User: The target is a SAP domain-containing protein from Clostridium thermobutyricum, possibly just one domain of it.

Target sequence: MEQLIVRENNIRDLLDELNKYKGIVPTGDKQDLKNERAKLNKLNKSVKVLEQAEIKKIKDKYIDIYEKVKEVKAPIENLIFNIEEKEKKEKVDKIQKYIRENYESIEHRITIQLDYLKSAMSMKKIKEYIDLQVKNIKEREEKLSHIYQTDLRITGDIEKLNLLKEFLVNNNIKFKDFGMKEIEE

Starting minibinder: SNEDDAAIAMAKILLAILKAILRTLERQGGGNRDRILLVKANIERVERWIKREEARVERKRRRSR

What is the site like?

Reply: It spans helical and loop residues from target Phe81 to Leu117, mixing hydrophobic and charged side chains. The binder's second helix lies along it. All structures and binding outcomes here are computed, not measured.

User: Binder Ile17 rests on target Glu166, and binder Leu38 on target Ile112, Gln113, Leu114 and Leu117. True or false: a mutant with Ile17→Thr and Leu38→Phe binds about as well as the start?

Reply: False; predicted binding is far worse. Thr17 has no steady contact, and Phe38 keeps only Leu114. The ring may fit this hydrophobic patch poorly, though either edit could be responsible.

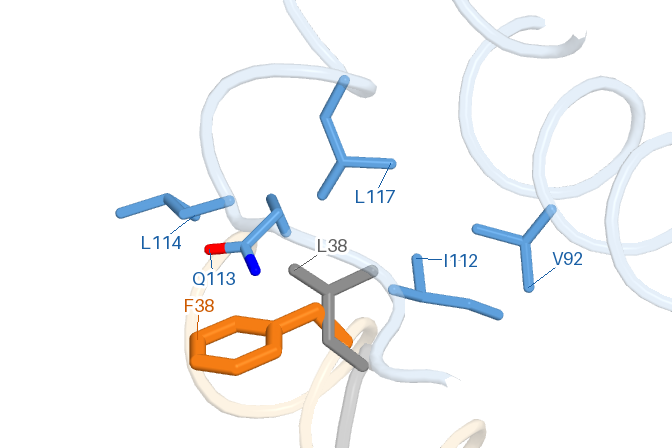
Leu38→Phe near target Ile112, Leu114 and Leu117, with the old side chain gray, the new orange and target residues blue. Each close-up shows one of several predicted models, with close polar atoms joined by dashes; the text goes by what most predictions agree on, which may be fewer bonds.

User: Binder Arg35 leans on target Leu114. Is Arg35→Tyr likely to make the binder stickier?

Reply: No, predicted binding is about unchanged. Tyrosine also leans on Leu114, so this contact seems not to need a charge. The start remains the current lead.

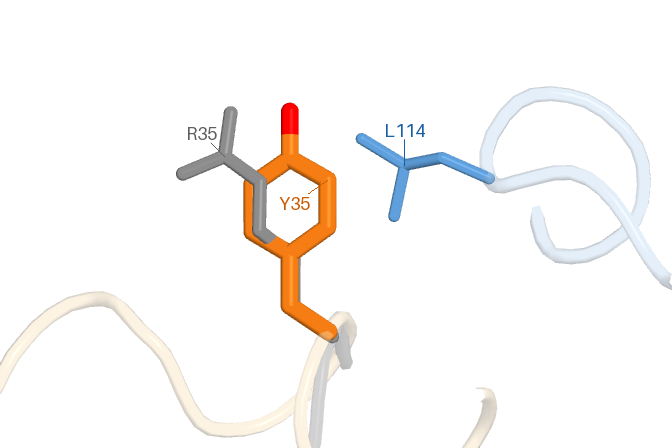
Arg35→Tyr beside target Leu114.

User: Binder Arg45 lies against target Gln96, Ile99, Glu107 and Ile112, hydrogen-bonding to Gln96 and the backbones of Glu107 and Ile110. Suppose Arg45→Tyr is introduced. What happens?

Reply: Binding is predicted to weaken greatly, and the mutant cannot be placed reliably. Tyrosine probably cannot match arginine's flexible reach and spread of hydrogen-bond donors.

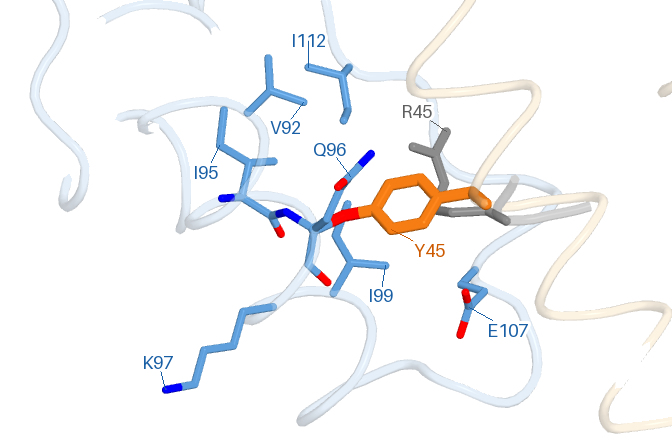
Arg45→Tyr among target Gln96, Ile99, Glu107 and Ile112.

User: Binder Ile21 grazes target Glu166, and binder Val46 touches target His108. What would you anticipate from Ile21→Glu with Val46→Thr?

Reply: A predicted improvement, making this the current lead. Glu21 has no steady contact, while Thr46 stays against His108. A polar group may suit that histidine, but the contacts don't explain the gain or separate the edits.

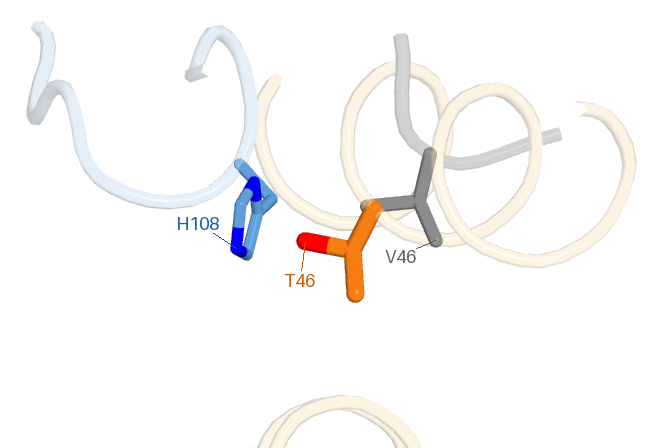
Val46→Thr beside target His108.

User: Binder Trp49 covers target Glu107 and His108, hydrogen-bonding to His108 and the Ser105 backbone. Should Trp49→Leu bind worse than the current lead?

Reply: Yes, far worse in the prediction. Leucine touches only His108, and binder Ala41 loses its backbone hydrogen bond to target Gln96. The loop probably needs tryptophan's broad ring and its donor nitrogen.

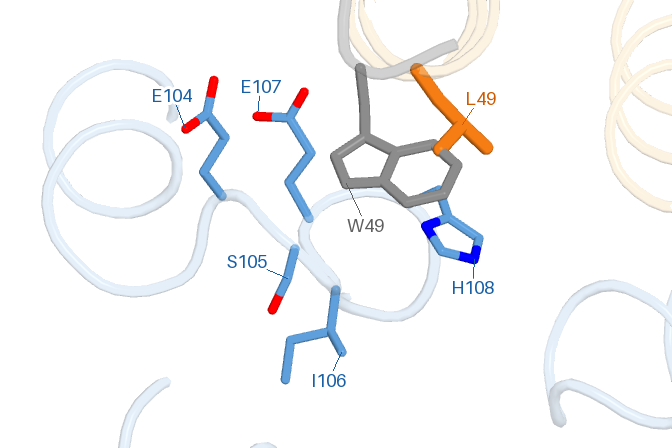
Trp49→Leu near target Ser105, Glu107 and His108.

User: Binder Asp34 forms a salt bridge with target Lys88 and touches Leu117, but sits near like-charged Glu85. Binder Asn42 brushes target Ile110, Thr111 and Ile112. True or false: Asp34→Gly with Asn42→Ser leaves binding about equal?

Reply: True, as modelled. Gly34 only skims Leu114 and Leu117, and Ser42 makes no lasting contact. Relief from repulsion may offset the lost salt bridge. Neither edit is kept.

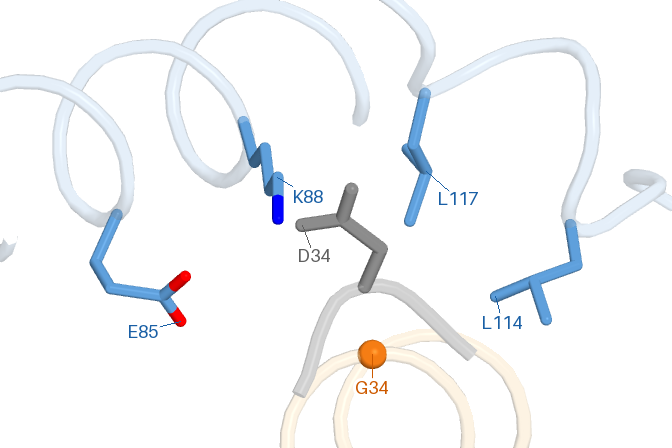
Asp34→Gly near target Glu85, Lys88, Leu114 and Leu117.

User: Binder Leu37 sits against target Lys88 and Val92. Is Leu37→Phe likely to be stickier?

Reply: No, it is predicted to be less sticky. The ring meets Lys89 and Val92, while binder Ala41 and Glu44 lose hydrogen bonds to target Gln96. Its bulk may nudge the helix out of place.

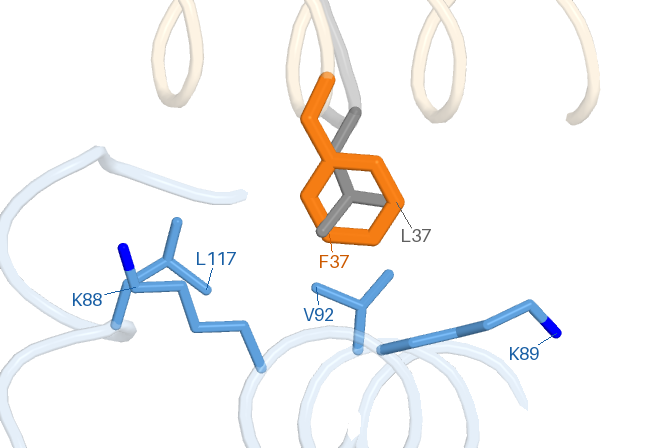
Leu37→Phe near target Lys88, Lys89 and Val92.

User: Suppose Arg45→Leu and Trp49→Tyr are combined, replacing the binder residues that hydrogen-bond to the target's Ser105–Ile110 stretch. What happens?

Reply: Predicted binding falls sharply. Leu45 still touches target Gln96, Ile99 and Glu107, and Tyr49 touches Ser105, Glu107 and His108, but neither forms hydrogen bonds. Packing alone seems insufficient, though each edit's share is unknown.

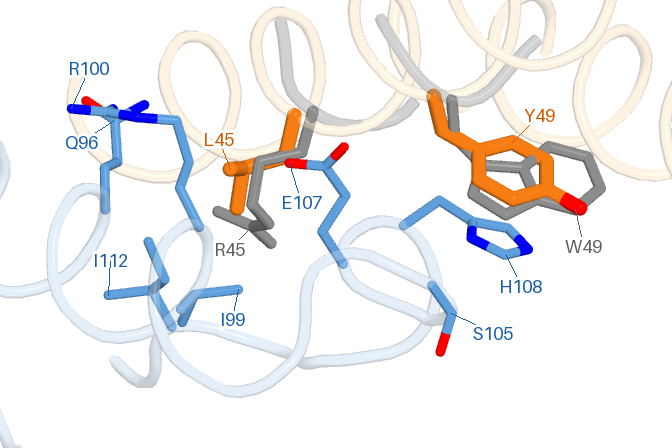
Arg45→Leu and Trp49→Tyr near target Gln96, Ile99, Ser105, Glu107 and His108.

User: Binder Arg48 makes a salt bridge with target Glu107, close to positively charged Arg100. What would you expect from Arg48→His?

Reply: Better computed binding, so it joins the current lead. His48 nestles against target Arg100 and Glu104 and hydrogen-bonds to Glu107, while binder Glu44 gains a salt bridge with Arg100. A mostly neutral ring probably removes repulsion while keeping a polar link.

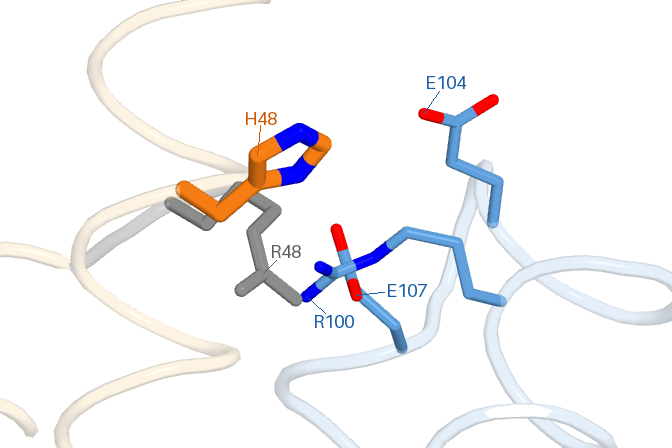
Arg48→His among target Arg100, Glu104 and Glu107.

User: Binder Glu3 has no steady contact, and binder Arg33 rests on target Phe81. Should Glu3→Asp with Arg33→Gln bind worse?

Reply: No, about the same is predicted, and the current lead stands. Asp3 makes no lasting contact either, and Gln33 just grazes Phe81 and Glu85, suggesting this edge contributes little.

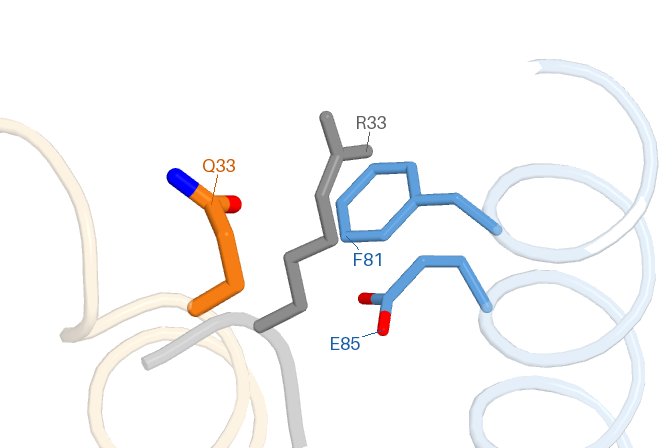
Arg33→Gln near target Phe81 and Glu85.

User: Binder Leu14, in the first helix, brushes target His108. True or false: the Leu14→Val mutant and the current lead bind about equally?

Reply: True, by prediction. The shorter valine loses that faint contact, which apparently matters little. Leu14 stays.

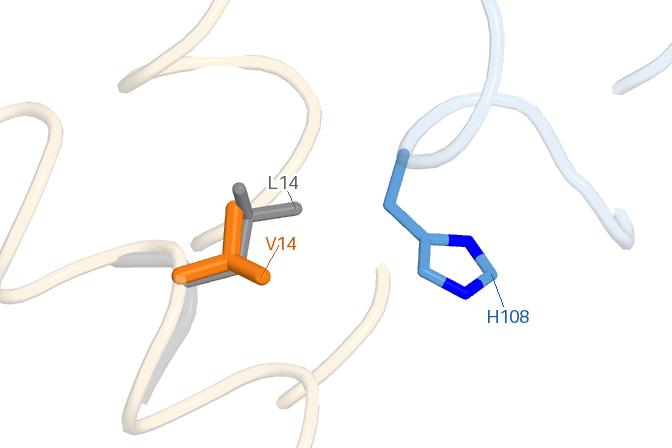
Leu14→Val near target His108.

User: Binder Ile17 now has no steady contact, and binder Asn42 skims target His108 and Ile110. Are Ile17→Ser and Asn42→His together likely to be stickier?

Reply: Yes, stickier in the model, and both enter the current lead. His42 hydrogen-bonds to the His108 backbone, and binder Leu14 settles against His108. Ser17 makes no stable contact. The new bond is a plausible cause, although the edits come as a pair.

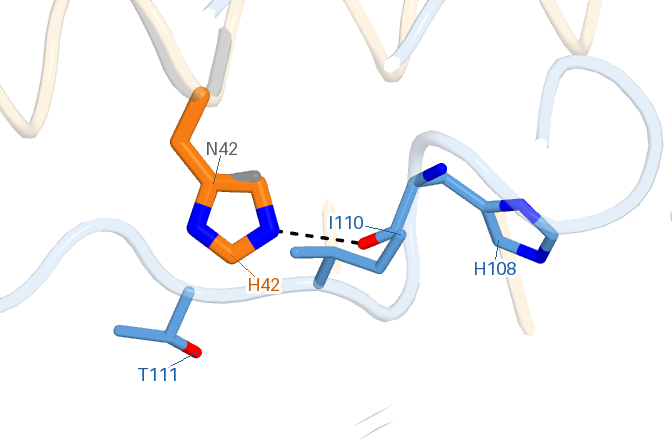
Asn42→His near target His108, Ile110 and Thr111.

User: Binder Glu44 and Arg52 form salt bridges with target Arg100 and Glu104, respectively. Suppose Glu44→Met and Arg52→Ala are introduced. What happens?

Reply: Little change is predicted, and neither is kept. Both bridges vanish, with Met44 only grazing target Gln96 and Ala52 losing contact. Binder His48 gains a hydrogen bond to Arg100, which may compensate.

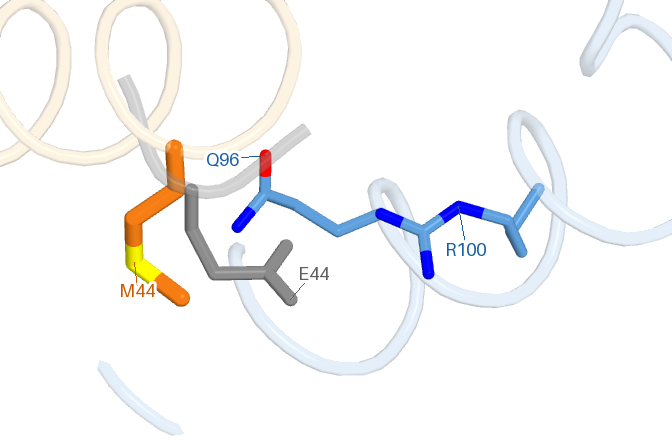
Glu44→Met near target Gln96 and Arg100.

User: Binder Ala41 touches target Gln96 and makes a backbone hydrogen bond to it, while binder Arg45 reaches the loop backbone. What do you anticipate from Ala41→Gly with Arg45→Asn?

Reply: A large predicted decline. Gly41 keeps the bond but not the packing. Asn45 bonds to target Gln96 and Arg100, yet loses Ile99, Ile112 and the loop backbone. Asparagine is probably too short, and glycine may also loosen the helix.

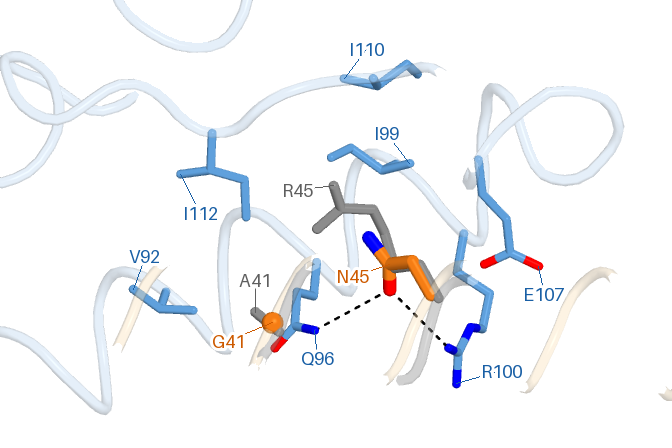
Arg45→Asn and Ala41→Gly near target Gln96, Ile99, Arg100 and Ile112.

User: Binder His42 hydrogen-bonds to the backbone of target His108. Should His42→Leu bind worse?

Reply: Yes, the prediction is far worse. Leucine just brushes target Gln96 and Ile112, and binder Leu14 leaves His108. Since serine was tolerated here in an earlier pair without that bond, a nonpolar group beside the polar backbone may be part of the cost.

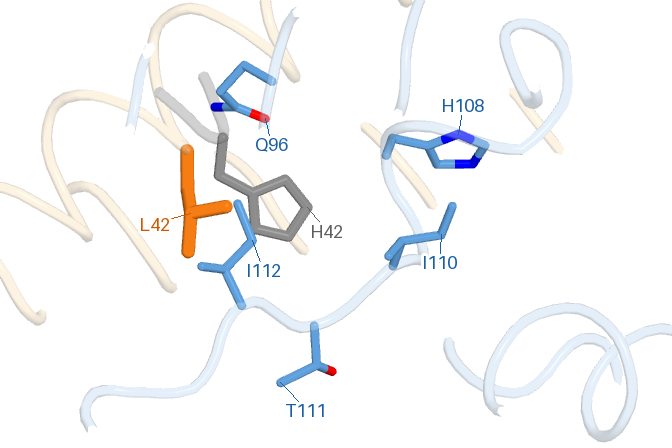
His42→Leu near target Gln96, His108 and Ile112.

User: Binder Leu14 now rests on target His108. True or false: Leu14→Ile binds about as well as the current lead?

Reply: True, as computed. Isoleucine loses the contact, again suggesting it is dispensable. The edit is not kept.

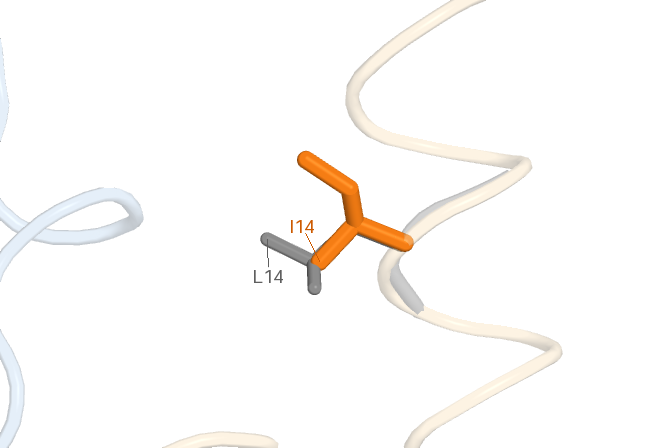
Leu14→Ile, with the old binder laid onto the new pose and no target residue close enough to draw.

User: Binder Leu38 contacts target Ile112, Leu114 and Leu117, and binder Arg45 bonds to Gln96 and the loop backbone. Are Leu38→Arg and Arg45→Leu together likely to be stickier?

Reply: No, predicted binding is far weaker, and no dependable pose emerges. Putting charge on a hydrophobic patch and removing the loop's hydrogen-bond partner could each be responsible.

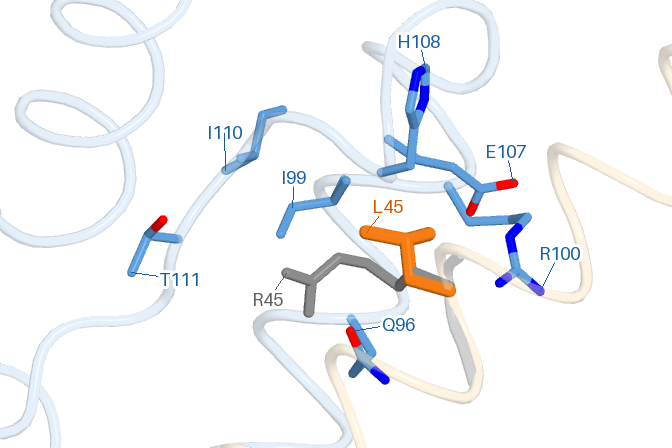
Arg45→Leu near target Gln96, Ile99, Glu107 and Ile110, with the mutant laid onto the earlier design's pose.

User: Which design is best overall?

Reply: The one carrying Ile17→Ser, Ile21→Glu, Asn42→His, Val46→Thr and Arg48→His. It is predicted to bind far better than the start, with a confidently modelled interface.

Final sequence: SNEDDAAIAMAKILLASLKAELRTLERQGGGNRDRILLVKAHIERTEHWIKREEARVERKRRRSR

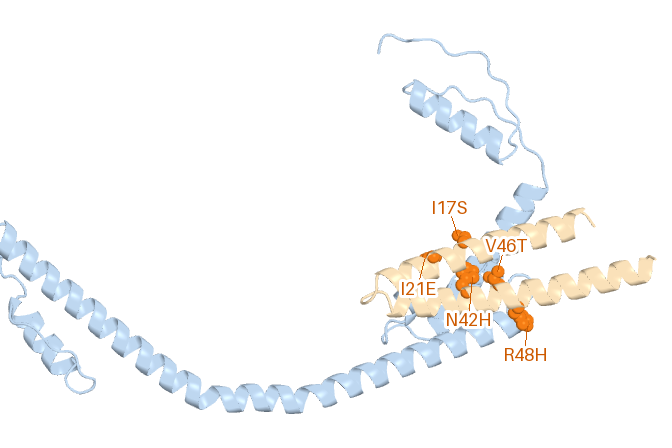
The final complex, with the target pale blue, the binder pale orange and side chains that differ from the start as orange spheres.

User: What does this target want from a binder?

Reply: The predictions favor a helix that hydrogen-bonds to the target's Glu104–Gln113 loop. Binder Arg45 supplies a long reach and donors for the backbone, and Trp49 a broad ring over Glu107 and His108. Histidine suits binder position 42, beside the loop backbone, and 48, near target Arg100. Leucine suits 37, against target Val92, and apparently 38, against Ile112, Leu114 and Leu117. Binder positions 14, 33, 34, 35, 44 and 52 look more forgiving.

The predictions argue against replacing Arg45 or Trp49, leucine at 42, positive charge at 48 and an aromatic ring at 37. Bulk or charge at 38 also looks unfavorable, though that evidence comes only from paired edits.